# An antibody Fv against a Planctomycetota HPt domain

A histidine gives HPt domains their name, for in bacterial signalling it typically relays a phosphoryl group. Our target was an HPt domain-containing protein from Planctomycetota, and the site was a helical face bearing a histidine, together with a nearby acidic loop. All structures and outcomes here came from computation rather than experiment.

The target: MTGTPTKSEPLCSLLGEDPELRDIVELFVEEMAERISSLLDGLNGSDWEGLRRRAHQLKGAAGSYGFPPITDSASRLEEAIRKSHPEGEIRRLVEELVDLCGRAQAAP

The starting Fv: VH: EVKLLESGGGLVQPGGSLKLSCAASGFNFSLLWMNWVRQAPGKGLEWIGEINGDSSIINYTPSLKDKFIISRDNAKNTLYLQMIKVRSEDTALYYCVRSVGDIILHLSWGQGTLVTVSA VL: QAVVTQESALTTSPGETVTLTCRSSTGIDPDDPYANWVQEKPDHLFTGLIGGTKNRLPGVPARFSGSLIGDKAALTITGAQTEDEAIYFCALVLGNSLVFGGGTKLTVL

The predicted pose of the binder on its target:
Amino acid sequence: MTGTPTKSEPLCSLLGEDPELRDIVELFVEEMAERISSLLDGLNGSDWEGLRRRAHQLKGAAGSYGFPPITDSASRLEEAIRKSHPEGEIRRLVEELVDLCGRAQAAP
Amino acid sequence: EVKLLESGGGLVQPGGSLKLSCAASGFNFSLLWMNWVRQAPGKGLEWIGEINGDSSIINYTPSLKDKFIISRDNAKNTLYLQMIKVRSEDTALYYCVRSVGDIILHLSWGQGTLVTVSA
Amino acid sequence: QAVVTQESALTTSPGETVTLTCRSSTGIDPDDPYANWVQEKPDHLFTGLIGGTKNRLPGVPARFSGSLIGDKAALTITGAQTEDEAIYFCALVLGNSLVFGGGTKLTVL
Repeated sequence: MTGTPTKSEPLCSLLGEDPELRDIVELFVEEMAERISSLLDGLNGSDWEGLRRRAHQLKGAAGSYGFPPITDSASRLEEAIRKSHPEGEIRRLVEELVDLCGRAQAAP
Repeated sequence: EVKLLESGGGLVQPGGSLKLSCAASGFNFSLLWMNWVRQAPGKGLEWIGEINGDSSIINYTPSLKDKFIISRDNAKNTLYLQMIKVRSEDTALYYCVRSVGDIILHLSWGQGTLVTVSA
Repeated sequence: QAVVTQESALTTSPGETVTLTCRSSTGIDPDDPYANWVQEKPDHLFTGLIGGTKNRLPGVPARFSGSLIGDKAALTITGAQTEDEAIYFCALVLGNSLVFGGGTKLTVL
């Protein structure tokens, strides 16, 4: 078994087929670049508590907007920071979360 | 077009029970969180509780937890509110509200159904 | 239990900018500042305006905006119109609960 497979596919919201809900999801997706930047700034600045808080926020928001993979990744990052896992693992989880966030779309 | 229609309100005696319904159409009901909100005459809004799409999460205002049971039937596109041992202070318009999780709670409102608790 | 407080009434004029505020007795968590705003018009016509503190809902006029100002959530109407005369409720997500404020009656004269 090799490591985590590389994924390049868009991550589409479970809510995206309903046009009204798609518009709402698009509001969330439009702010994703700022969330990604905040995560990377926290990682680069070794701000572990800030990272944990951003992961916590994203876990809740992504679930609400129909992105379970982002919720799952954010949850693992929050837990890893809370349990003081090695910095290398935290970096890997941040990079995974950032990749998922970057692929988020309201619809195909 | 999204529609939320509450029913089952009416006159009920103190100590009685009543089950309200909210018929939903125009969206995929099973994907969304649903809420009950009430407004007593001349008063503000009070959130009663919420239920997610598959009923795995149900939350209530803590002081109301033992007075109400929220449920849903996704095959019938219907949200329910069971009221238990009602009191005069439960007199209110009861609204069905659909939301996207806990973050956007005002996406669509029903017209309300009036419950009057009178001795 | 947290108490959410709003101005009871405000008066403005057409074309003016008005800001309504909303605060919690237990404070707003700066990391989870989820505020929602809803408009009530006669007869019990509720329309959602803002979710997630700043996100204008689809169909809501651009003159409505949401923000945090210090320890308060705020709804700003830039260039108020006579049809904006209404009651405005805020709601804050506090833990697993939603708590409404008492509502602000906005009069536009």

Numbering runs sequentially along each chain. H: and L: mark the antibody's heavy and light chains, and residues without a prefix belong to the target.

At the start, the heavy chain laid hydrophobic side chains against L15, L21, I24 and Y65, and formed a salt bridge to E20. Across the site, the light chain's CDR-L1 reached R53 and H56. Each variant was built on the current lead, the best design up to that point.

## L to F at H:32, V to I at H:100, D to G at H:102

Relative to the starting design, these three substitutions made a poorer predicted binder. In CDR-H1, H:L32 had rested on L15 and L21. In CDR-H3, H:V100 had rested on S64 and Y65, while H:D102 grazed S64. The variant could not be placed reliably on the target. Enlarging two contact residues may have crowded the interface, but no single change could be blamed.

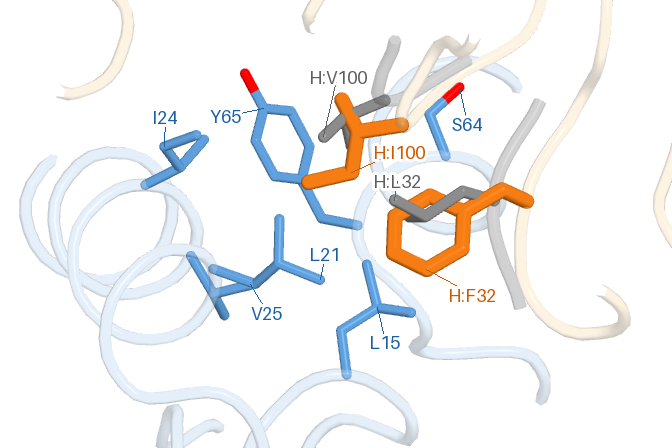
V to I at H:100 and L to F at H:32 near L15, L21, S64 and Y65, with old side chains gray, new ones orange and target residues blue. These views use one predicted model apiece and draw its polar contacts as dashes; only those that persist from model to model count as bonds in the text.

## G to E at H:101

G to E at position H:101 made predicted binding weaker. This CDR-H3 glycine had only brushed S64, and with glutamate no dependable binding geometry emerged. Glycine takes little room and permits unusual backbone turns, and either property might have mattered.

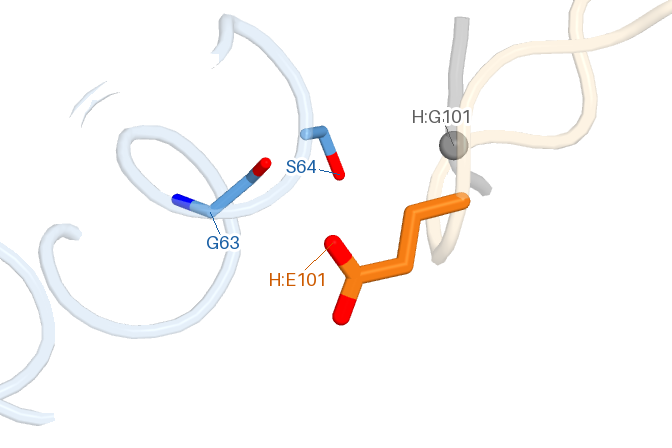
G to E at H:101, beside G63 and S64.

## W to N at H:33

When W became N at position H:33, predicted recognition deteriorated. Neither residue touched the target consistently, so contacts offered no explanation. Perhaps the tryptophan, in CDR-H1, supported the surrounding loops.

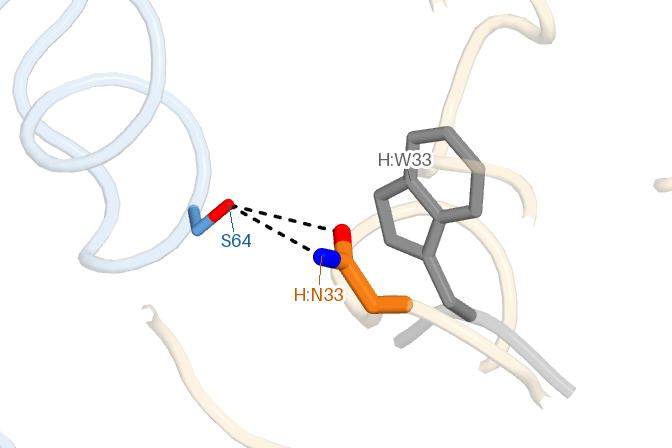
W to N at H:33, shown with S64.

## G to L at H:101

With G to L applied at position H:101, binding was predicted to be reduced. The glycine's light touch on S64 again gave way to an uncertain placement. Leucine is neutral, which suggested that glutamate's charge had not been the whole problem.

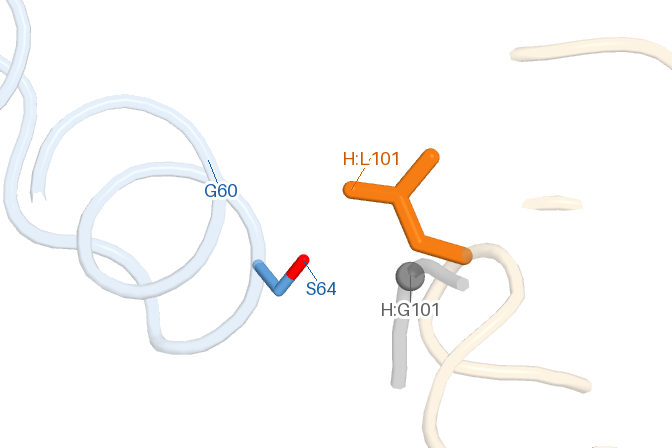
G to L at H:101, beside G60 and S64.

## D to W at L:31

Benchmarked against the current lead, the variant with D to W at position L:31 ranked about equally for predicted binding. The CDR-L1 aspartate had formed a salt bridge with R53. Tryptophan instead lay against R53 and R54, with a backbone hydrogen bond to Q57, and L:N55 gained contact with L27. Aromatic rings pack well against arginine, which plausibly offset the lost charge pair. The aspartate stayed.

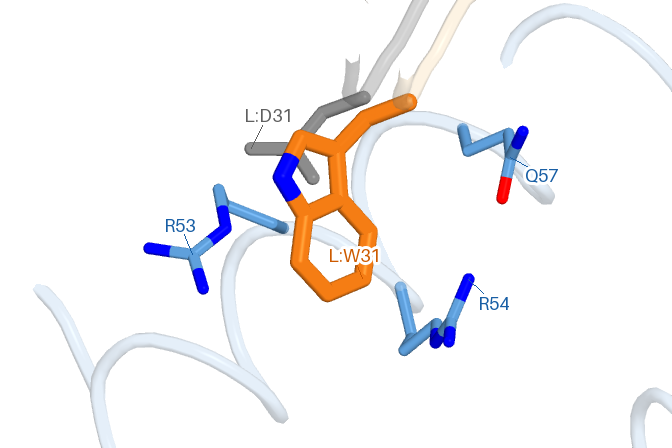
D to W at L:31, among R53, R54 and Q57.

## G to F at H:101

After G to F at position H:101, the antibody was predicted to bind more loosely, again without a trustworthy placement. Acidic, aliphatic and aromatic side chains had now all fared worse than glycine next to S64, pointing to a constraint of space or backbone shape.

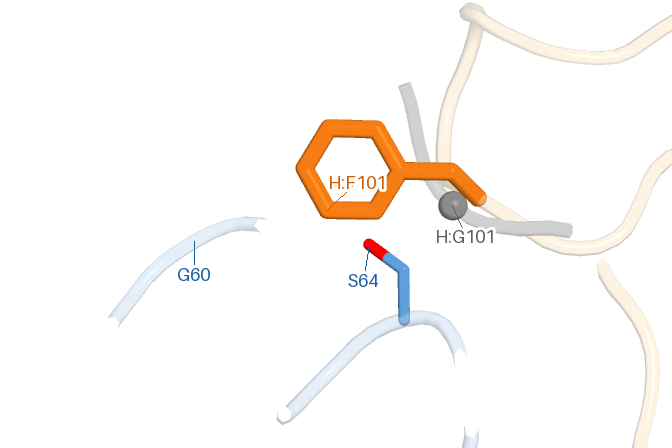
G to F at H:101, beside G60 and S64.

## R to K at H:98

Relative to the starting design, R to K at position H:98 made a better predicted binder, which became the current lead. At the base of CDR-H3, arginine had paired with E20 alone, whereas lysine bridged both D18 and E20. Its compact charged tip apparently fitted well between the two acids.

The neighbours shifted too. H:V2 and H:L107 settled against E20, the latter leaving I24. H:V100 exchanged Y65 for L21, and H:L32 loosened its hold on L21.

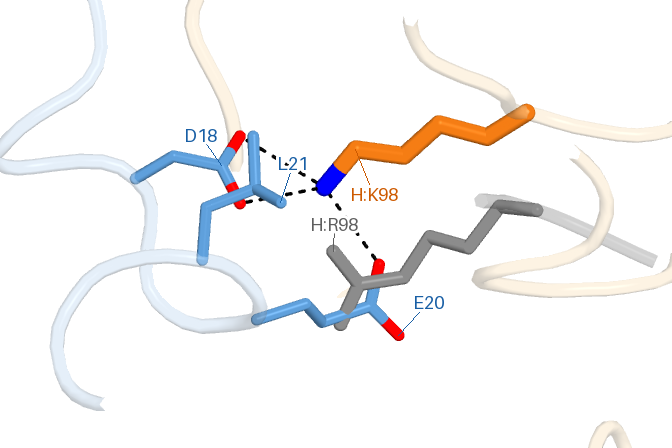
R to K at H:98, near D18, E20 and L21.

## L to F at H:32, I to N at H:103, S to G at H:108

Together, these substitutions made predicted binding far weaker, and the complex could no longer be modelled with confidence. H:L32 had lightly touched L15, D18 and L21. In CDR-H3, H:I103 had covered A61 and S64, and H:S108 had hydrogen-bonded to E20. The variant added bulk, gave up a hydrophobic side chain and removed a hydroxyl all at once, so the cause remained open.

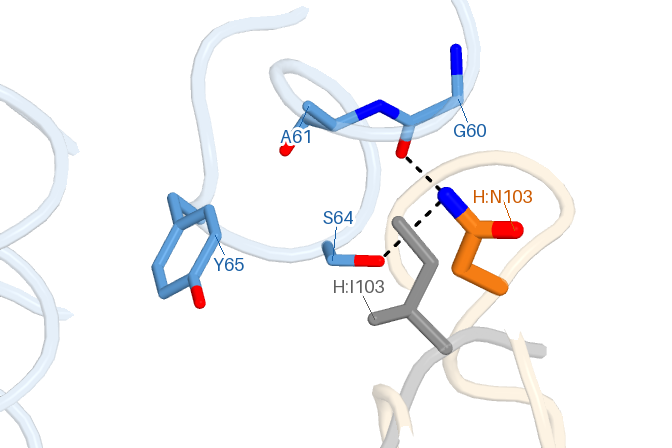
I to N at H:103, near G60, A61, S64 and Y65.

## I to E at H:103

When I became E at position H:103, predicted recognition continued essentially unaltered. Glutamate kept isoleucine's contacts with A61 and S64 and added a hydrogen bond to Y65. The cost of taking a charge partly out of water may have cancelled that gain. Isoleucine was retained.

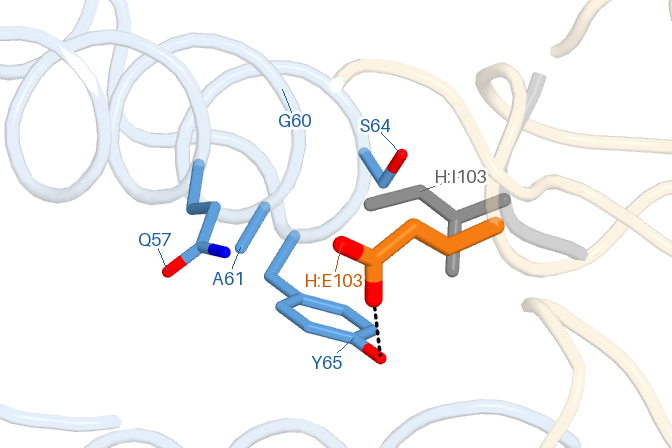
I to E at H:103, near A61, S64 and Y65.

## L to I at H:31

With L to I applied at position H:31, predicted binding was reduced. Both isomers touched L15 from CDR-H1. Elsewhere, H:L107 lost its contact with E20, while L:N55 gained a hydrogen bond to Y65. Isoleucine branches closer to the backbone and may have nudged the antibody's seating.

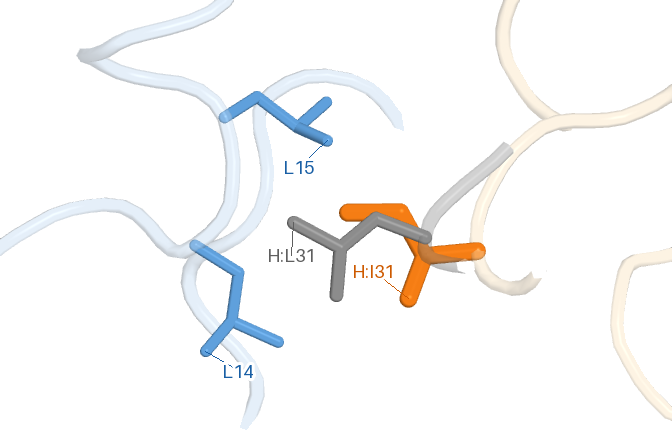
L to I at H:31, beside L14 and L15.

## V to A at H:100

Benchmarked against the current lead, the variant with V to A at position H:100 ranked higher for predicted binding and replaced it. Alanine kept valine's contacts with L21 and S64 and added a backbone hydrogen bond to S64. In the light chain, the backbone of L:P30 bonded to Q57, and L:N55 met I24. The smaller side chain probably let the loop settle closer.

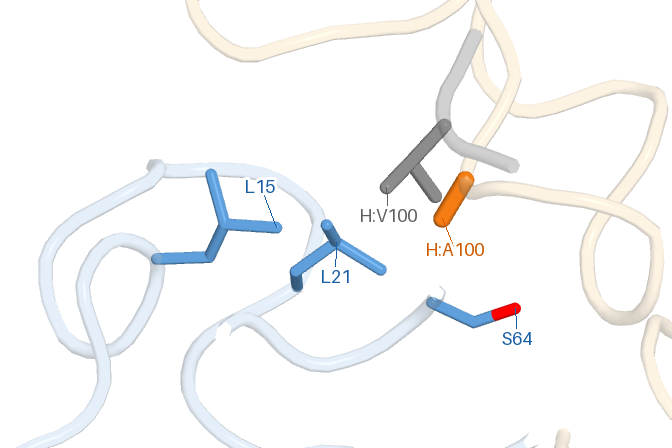
V to A at H:100, near L15, L21 and S64.

## D to G at H:102, I to K at H:104, N to I at L:55

After these three substitutions, the antibody was predicted to bind more tightly, and all were carried forward. H:102 lost its faint contact with S64, and H:104 went from lying against Y65 to skimming G60 and S64. In CDR-L2, L:55 stayed on I24, now with a hydrophobic side chain. That pairing made chemical sense, but the credit belonged to the set.

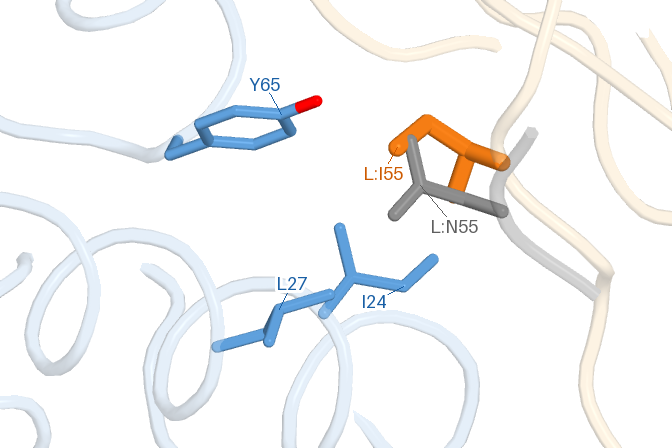
N to I at L:55, near I24, L27 and Y65.

## H to L at H:106

Relative to the current lead, H to L at position H:106 made a better predicted binder, and the leucine was kept. Neither residue made lasting contact with the target, so the gain had no direct explanation. It may have come from the way CDR-H3 packed within the antibody.

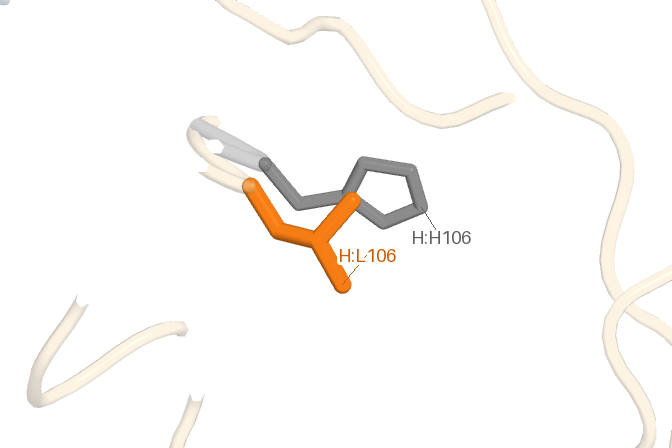
H to L at H:106, with no target residue close enough to draw.

## P to A at L:30

P to A at position L:30 made little difference to predicted binding, and proline stayed. Both residues touched R53 and hydrogen-bonded to Q57 through the backbone, so the ring seemed dispensable. In the variant, L:D31 also came near the like-charged E78.

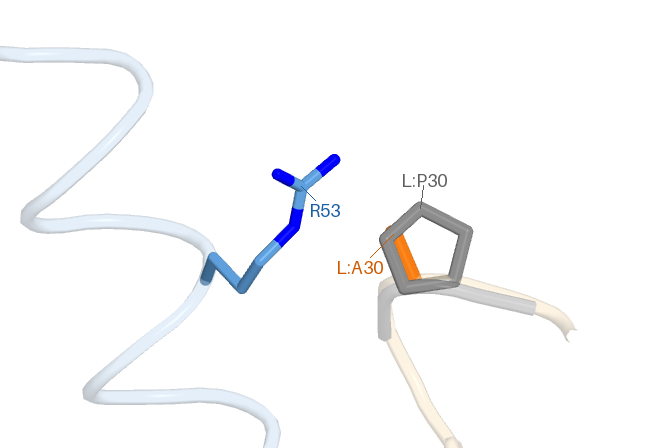
P to A at L:30, beside R53.

## L to M at H:32

When L became M at position H:32, predicted recognition remained much the same. Leucine touched L15, and the longer, flexible methionine reached L21 as well. L:D31 again approached E78, possibly offsetting the extra packing. Leucine was kept.

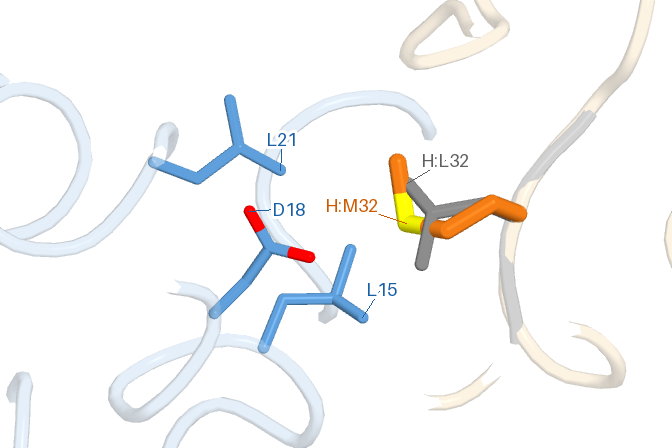
L to M at H:32, near L15, D18 and L21.

## K to R at H:98, I to A at H:103, I to N at L:55

With these three substitutions applied, predicted binding was greatly reduced. Arginine preserved both salt bridges, to D18 and E20, and also packed against E20. L:N55 stayed on I24 and added a hydrogen bond to Y65. However, H:A103 lost isoleucine's contact with G60 and its backbone bond to S64. H:A100 also let go of S64, and H:V2 slid from E20 to P19. The loosened grip around S64 was a plausible cause, though it could not be assigned to one substitution.

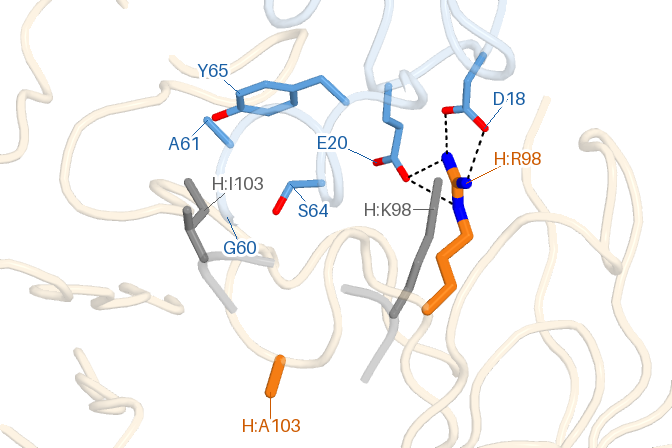
K to R at H:98 and I to A at H:103, with D18, E20, G60 and S64.

## What this target wanted

The best design carried H:K98, H:A100, H:G102, H:K104, H:L106 and L:I55. Its interface was modelled with confidence, and its predicted binding far exceeded that of the start.

Its sequence: VH: EVKLLESGGGLVQPGGSLKLSCAASGFNFSLLWMNWVRQAPGKGLEWIGEINGDSSIINYTPSLKDKFIISRDNAKNTLYLQMIKVRSEDTALYYCVKSAGGIKLLLSWGQGTLVTVSA VL: QAVVTQESALTTSPGETVTLTCRSSTGIDPDDPYANWVQEKPDHLFTGLIGGTKIRLPGVPARFSGSLIGDKAALTITGAQTEDEAIYFCALVLGNSLVFGGGTKLTVL

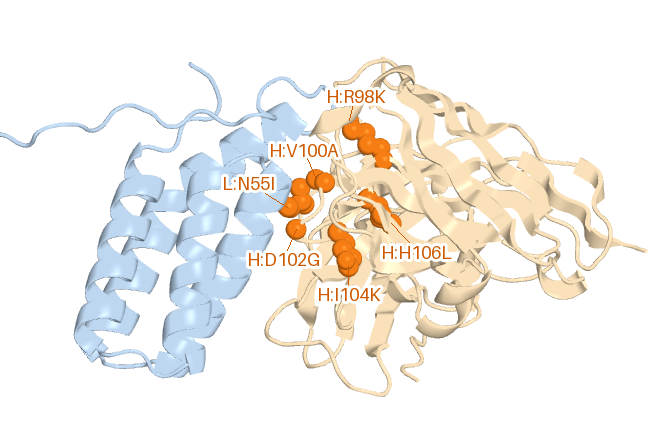
The final complex, with the target pale blue, the antibody pale orange and side chains that differ from the start as orange spheres.

At the acidic loop, the predictions favored lysine at H:98 for D18 and E20, with H:S108 hydrogen-bonding to E20 and H:V2, H:L107 and L:P58 packed around it. Against G60 and S64, they favored a close-fitting CDR-H3: alanine at H:100, glycine at H:101 and a substantial side chain at H:103, either isoleucine or glutamate.

The hydrophobic patch was served by aliphatic residues, with leucine at H:31 and leucine or methionine at H:32 on L15, and L:I55 on I24. Around the histidine, L:D32 hydrogen-bonded to H56, the CDR-L1 backbone bonded to Q57, and L:D31 paired with R52 and R53, although tryptophan had done about as well there.

The predictions argued against enlarging H:101 or putting isoleucine at H:31, and cast doubt on phenylalanine at H:32, which was tried only in combinations. They also favored tryptophan at H:33 and leucine at H:106, although neither held a steady contact with the target.